The target was a flavodoxin-like domain-containing protein from Verrucomicrobiota.

Target sequence: MQKSQIFFATQTGNSQEVAEKLQEELEASGIEVGCVDMFDSDPDKISELSHLYYVVSTWGEGEPPDDSVGYFEKLKEYPDGHYAGKKFAICGLGDSGYDIFNGFGKDLESELVRLGGVGIFERVDCDIDFEELSDPWIEKIVEHEKALRAEA

Starting nanobody, numbered sequentially: QVQLQESGGGLVQAGGSLRLSCAASGRIFSIYRMGWYRQAPGKERELVATITSDDLLTYADSVRGRFTIARDNAKNTVYLQMNSLNPEDTAVYYCNAVIKEDSTLELTEYWGQGTQVTVSS

The predicted pose of the binder on its target:
Amino acid sequence: MQKSQIFFATQTGNSQEVAEKLQEELEASGIEVGCVDMFDSDPDKISELSHLYYVVSTWGEGEPPDDSVGYFEKLKEYPDGHYAGKKFAICGLGDSGYDIFNGFGKDLESELVRLGGVGIFERVDCDIDFEELSDPWIEKIVEHEKALRAEA
Amino acid sequence: QVQLQESGGGLVQAGGSLRLSCAASGRIFSIYRMGWYRQAPGKERELVATITSDDLLTYADSVRGRFTIARDNAKNTVYLQMNSLNPEDTAVYYCNAVIKEDSTLELTEYWGQGTQVTVSS
């Protein structure tokens, strides 16, 4: 069964804004998908989900936002292949003025791949003008979700 | 658009070895991941091993230490060296790839037709 979830991890609110825009555009197409803060999420409970959409920022020296550390550390505790077959897409928000650009998005991708996840779109690494890359990414996900429902 | 061609399956005695190969051909801009899944009769398909373009390795616990995955970028080919085989490894082994066909963001998952591996006791 198709069951999708949007997750965000944000320091200043921009990743939440992108995630909520994705949710709003899906709803405008008749597709209801949840949108939750990674802080409020438990990786043990995503076993029921088939599609995982992440919008995450990077801060500090390439680190996840403080509130997302628990989620990410718990992912690292699972054995290789634990999420085999789950689909994902990642939109990273960063600032190329810093040494490590979108480090958390890259680390999250590597972890999901180790866990057996299958990326359905190439990760986007947004800069401070994040809508330039996040808008096309949102469009691709809405198109994908519509296609999945047409197959059902 | 993309075809995956598996080879190297067959019958082998317990304790023996086999080497599987899978070559990708067709419309390939880049390869994000290649690897192997397997399906025994009456069971769900399971991940065996994968390797990414950045050499990130993933192995199922049941094969770790016995199976080794490697790639040859020049030939768009992935290999699975299977050592210390036991009857529980008997399955159809499927090549799997996650491929970018053009400059768009889309990644497409491809499957081979499968190659039978049978381990006799």

None of these binders was made or assayed; all structures and binding effects are predictions.

## Variant 1: R33K+L107P

In the binder's CDR1, R33 hydrogen-bonded to the backbone of target G117. In CDR3, L107 lay along target G119 through E122, pairing backbones with I120. Incorporating R33K+L107P was predicted to reduce affinity sharply. No reliable pose emerged. Proline lacks an amide hydrogen and may have broken the pairing, although neither mutation was isolated.

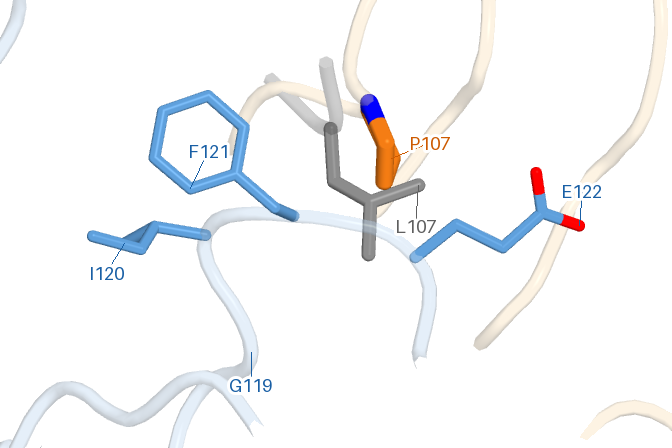
L107P (old side chain gray, new orange) is overlaid on the earlier pose beside target G119 through E122 (blue). Only one of the repeated predictions is pictured each time, with dashes for its possible hydrogen bonds; the text goes by what most predictions agree on, which may be fewer bonds.

## Variant 2: R33K+T58V

Again from the starting design, R33K was combined with a mutation of T58, a CDR2 residue resting against target D80 and R114. The pair weakened modelled binding. Both new residues preserved the old contacts, but binder Y59 lost its backbone hydrogen bond to target D80, a possible cause.

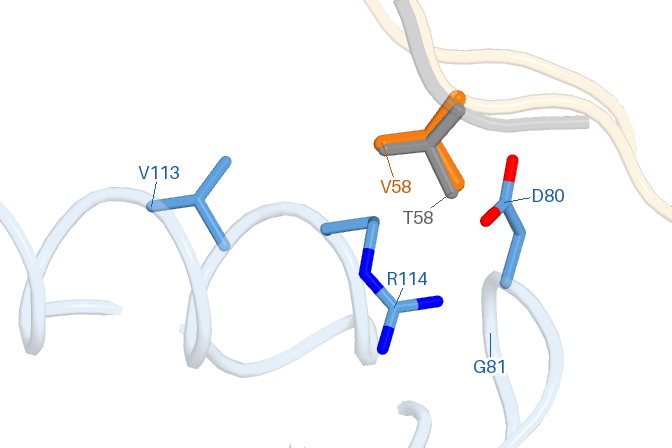
T58V is shown with target D80, V113 and R114.

## Variant 3: T58D

Here a carboxylate replaced the threonine beside target D80 and R114. The prediction was a large regression from the working design. The binder had no dependable placement, plausibly because the new charge repelled target D80.

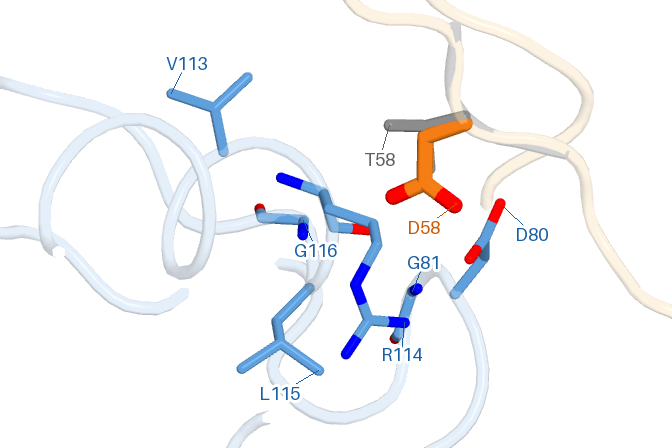
T58D is overlaid on the earlier pose near target D80 and R114.

## Variant 4: L56I+Y59A

In CDR2, L56 touched S110 and V113 on a target helix, while Y59 bonded through its backbone to target D80. What L56I+Y59A did was reduce predicted binding. I56 reached only S110, A59 scarcely met D80, and binder Y32 switched its hydrogen bond from target E122 to target E109. A looser CDR2 grip was the likely cause.

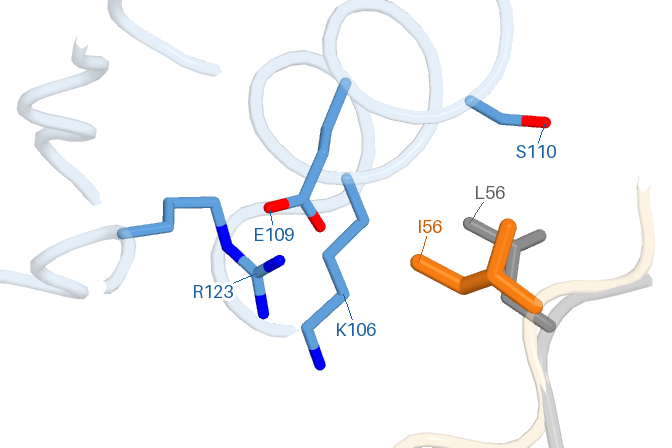
L56I is shown near target S110, with the old binder overlaid on the new pose.

## Variant 5: S103D

S103, in CDR3, had no persistent contact with the target. The computed effect of S103D on binding was positive, and the variant became the working design. D103 made no lasting contact either, so any benefit was presumably indirect, perhaps through loop conformation.

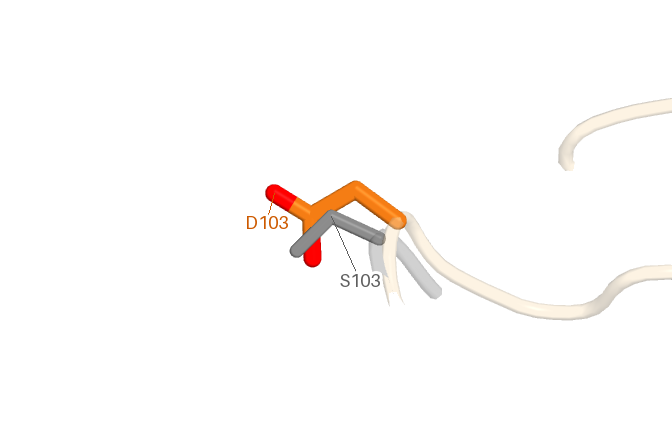
S103D is shown with no target residue close enough to draw.

## Variant 6: V98I

V98, in CDR3, only grazed target V118 and G119. Incorporating V98I was predicted to reduce affinity. The larger side chain came no closer, while binder Y32 traded target E122 for E109, L56 lost target V113, and T58 lost target D80. The extra methylene may have nudged the binder without adding useful packing.

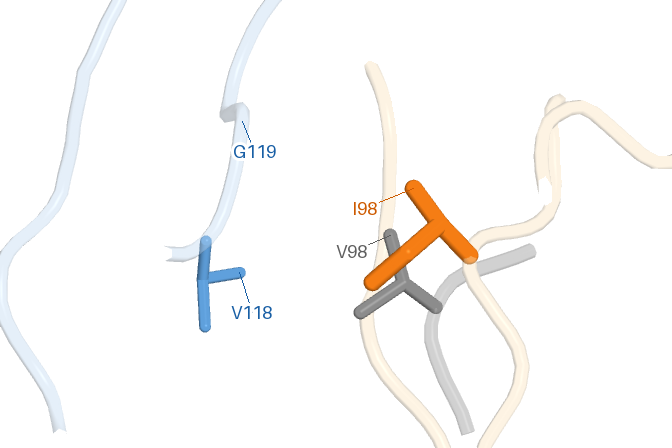
V98I is shown beside target V118 and G119.

## Variant 7: T58D+L107W

T58 contacted target D80, and L107 covered the target loop from G119 to E122. T58D+L107W greatly weakened modelled binding. No credible pose was found. Because T58D alone had done the same, the result said little about tryptophan.

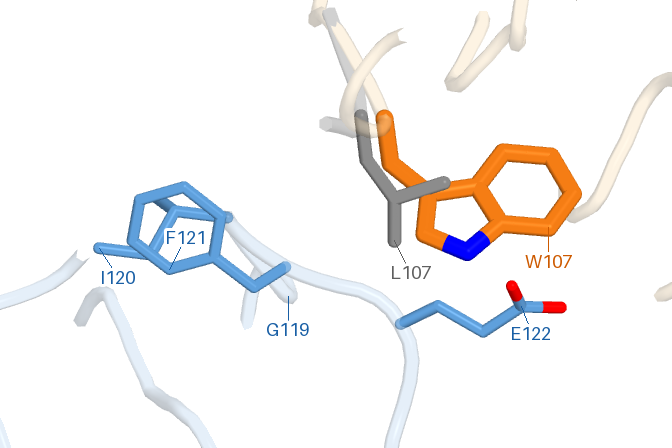
L107W is overlaid on the earlier pose beside target G119 through E122.

## Variant 8: E106Y

E106, in CDR3, leaned against target F121. With tyrosine there, the prediction was a steep regression from the working design. Y106 still touched F121, and binder Y32 moved its hydrogen bond from target E122 to E109. These modest changes did not explain so large a loss.

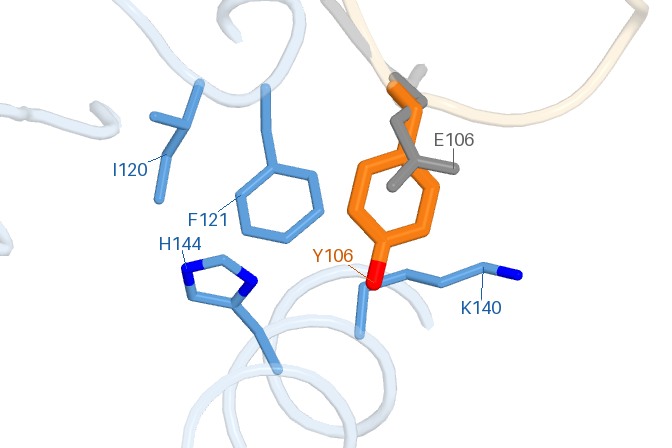
E106Y is shown with target F121, K140 and H144.

## Variant 9: R33N+L105I

R33 bonded to the backbone of target G117. L105, in CDR3, touched target F121 and V124 and paired backbones with E122. What R33N+L105I did was boost predicted binding, and both mutations entered the working design.

The pose shifted, leaving N33 only brushing target V113. I105 kept the pairing and packed against target F121, E122, W137 and K140. Binder Y32 exchanged its hydrogen bond to target E122 for bonds to E109 and the R123 backbone, while CDR2 shed some packing. Isoleucine's reach to the helix carrying W137 may have helped, although the mutations were not separated.

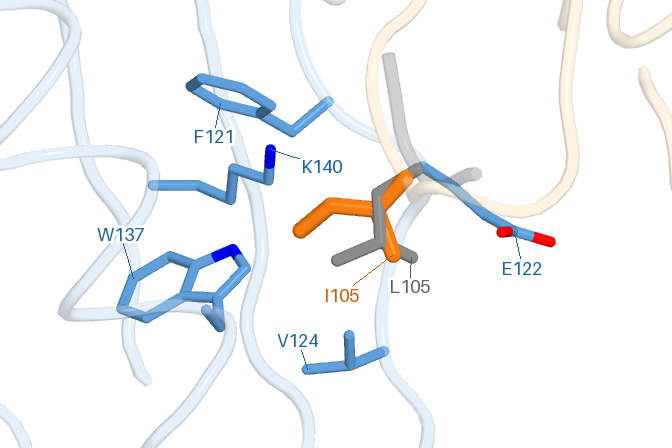
L105I is shown among target F121, E122, V124, W137 and K140.

## Variant 10: T58V

T58 now rested on target R114. The computed effect of T58V on binding was negative. V58 touched both target D80 and R114, and binder Y59 and R64 regained polar contacts with D80. However, binder L47 left D80 and R114, and Y32 lost target R123. Both valine variants had fared worse, suggesting that threonine's hydroxyl suited this charged patch.

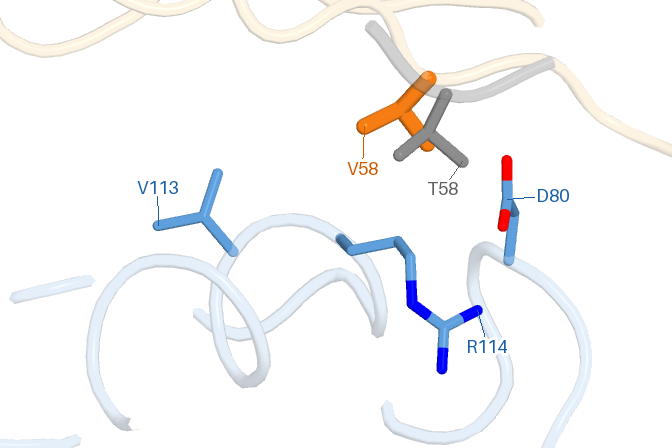
T58V is shown near target D80 and R114, with the old binder overlaid on the new pose.

## Variant 11: Y32L+I105P

Y32, in CDR1, engaged target E109, E122 and R123, while I105 contacted target F121, E122, W137 and K140. Incorporating Y32L+I105P was predicted to reduce affinity severely. In a shifted pose, L32 had no lasting partner. P105 retained the backbone bond to E122 but packed only on K140. Losing polar bonds and aromatic partners together probably outweighed the CDR2 contacts regained at target D80.

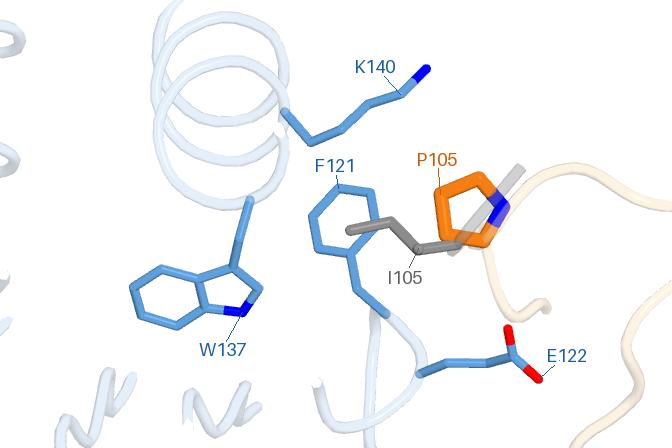
I105P is shown with target F121, E122, W137 and K140.

## Variant 12: T52N+E106L

T52, in CDR2, touched target S110. E106 lay against target F121 and now formed a salt bridge with K140. T52N+E106L left modelled binding about unchanged and was not retained. The pose moved, N52 barely reached target V113, and L106 kept F121 without the salt bridge. Renewed contacts from binder L56, T58 and Y59 may have offset the losses.

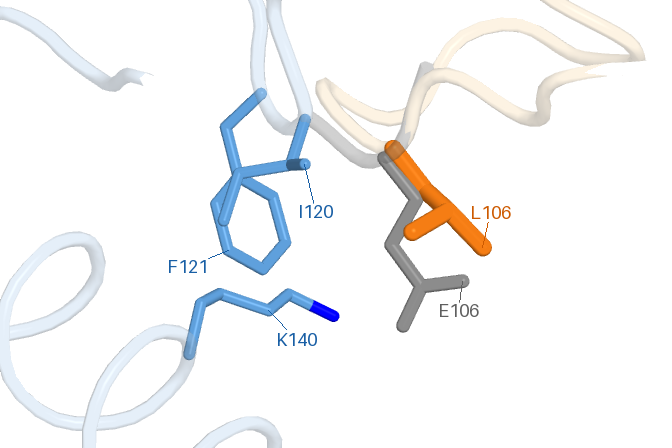
E106L is shown with target I120, F121 and K140.

## Variant 13: T104L+I105W

T104, in CDR3, skimmed target E122 and K140, and I105 packed against both, along with F121 and W137. The prediction was a large regression from the working design. L104 had no regular contact. W105 kept the backbone pairing and touched target V124, P136, W137 and K140, but no longer packed on F121 or E122. Either mutation could have displaced the loop.

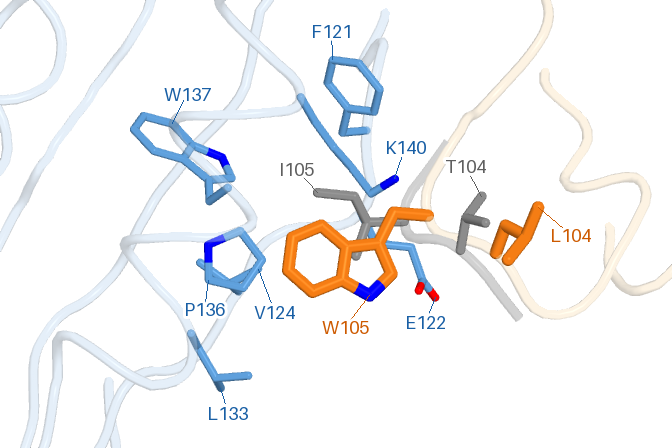
T104L+I105W is shown with target F121, E122, W137, K140 and their neighbours.

## Variant 14: T104L

This variant changed only T104, with its light contacts to target E122 and K140. What T104L did was reduce predicted binding drastically. L104 merely grazed K140, and binder I105 lost its packing on target E122 and W137. Threonine therefore seemed to position its neighbour, and its loss could account for the preceding result.

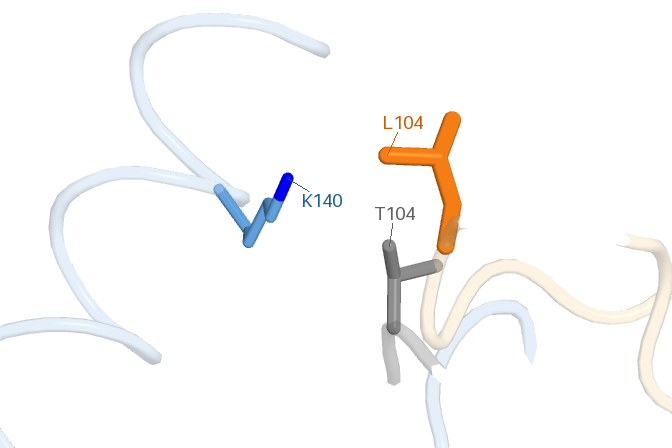
T104L is shown beside target K140.

## Variant 15: E106N

Asparagine replaced the glutamate that contacted target F121 and K140. The computed effect on binding was strongly negative. No trustworthy pose remained. Lost charge seemed an incomplete explanation, since leucine had been tolerated alongside T52N. Asparagine may have been too short and polar to cover F121.

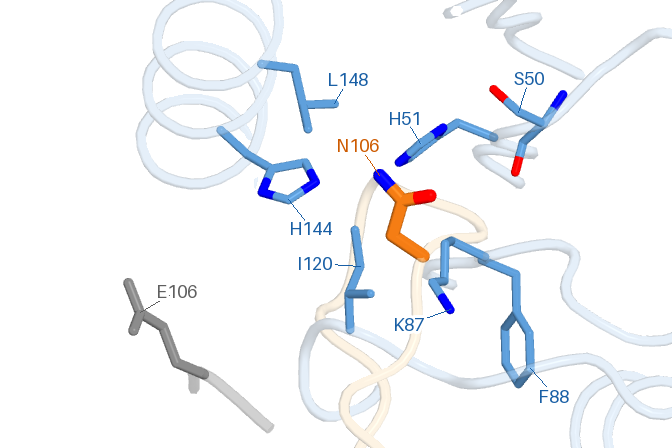
E106N is overlaid on the earlier pose near target K87, I120 and H144.

## Variant 16: Y32K+V98I

Y32 hydrogen-bonded to target E109 and R123 and touched E122, while V98 barely met target G119. Incorporating Y32K+V98I was predicted to boost affinity, and this became the working design.

K32 formed a salt bridge with target E122, and I98 packed against target V118. As the pose shifted, binder L56, T58 and Y59 recovered contacts while L47 and T50 lost theirs. Charge complementarity was a plausible reason for the gain. V98I alone had been unfavorable in an earlier background, but its contribution here was not isolated.

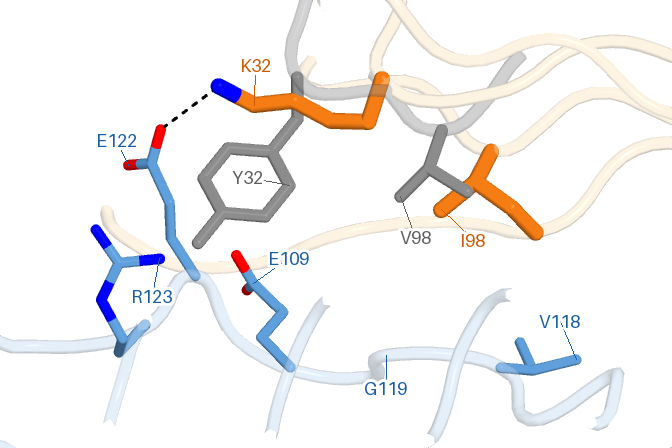
Y32K+V98I is shown with target E109, V118, G119, E122 and R123.

## Variant 17: I105W+E106L

I105 contacted target F121, E122, V124, W137 and K140, and E106 touched F121 and bridged to K140. I105W+E106L weakened modelled binding. W105 extended to target L133 and P136 but gave up packing on E122, while L106 lost the salt bridge. The broader hydrophobic contact apparently did not compensate.

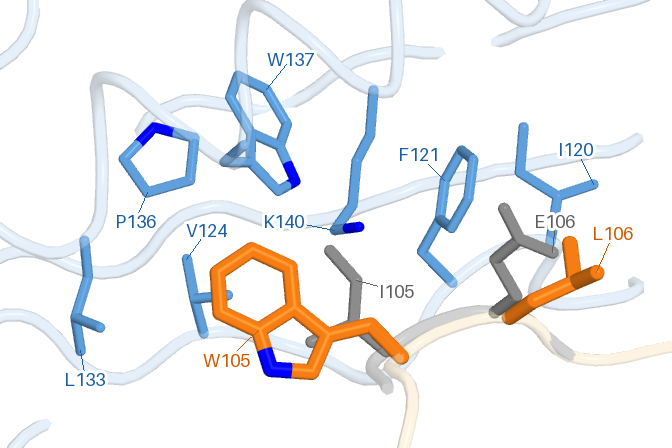
I105W+E106L is shown with target F121, L133, P136, W137 and K140.

## What the predictions favored

The best design was variant 16, carrying Y32K, R33N, V98I, S103D and L105I. It had a confidently modelled interface and was predicted to bind far better than the starting nanobody.

Final sequence: QVQLQESGGGLVQAGGSLRLSCAASGRIFSIKNMGWYRQAPGKERELVATITSDDLLTYADSVRGRFTIARDNAKNTVYLQMNSLNPEDTAVYYCNAIIKEDDTIELTEYWGQGTQVTVSS

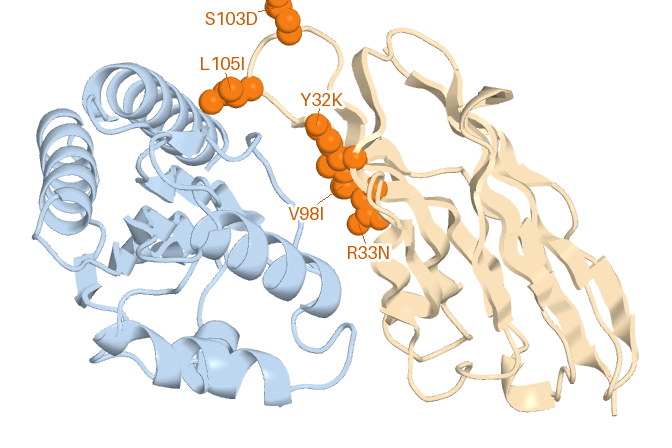
The final complex shows the target in pale blue, the binder in pale orange and mutated side chains as orange spheres.

The predictions favored a CDR3 paired backbone to backbone with target I120 and E122, using aliphatic side chains at binder positions 105 and 107 to cover F121 and its surroundings. Complementary charges flanked this core: binder K32 and K100 met target E122, binder E106 met target K140, and binder E109 met target K87. At a second patch, binder L56 covered target S110 and V113, while the small, polar T58, the Y59 backbone and the positive R64 engaged target D80. Away from direct packing, aspartate was preferred to serine at binder position 103.

Among binder mutations, the predictions argued against aspartate or valine at 58, leucine at 104, and tyrosine or asparagine at 106. Proline or tryptophan at 105 or 107 also appeared only in poorer variants, though always with a second mutation.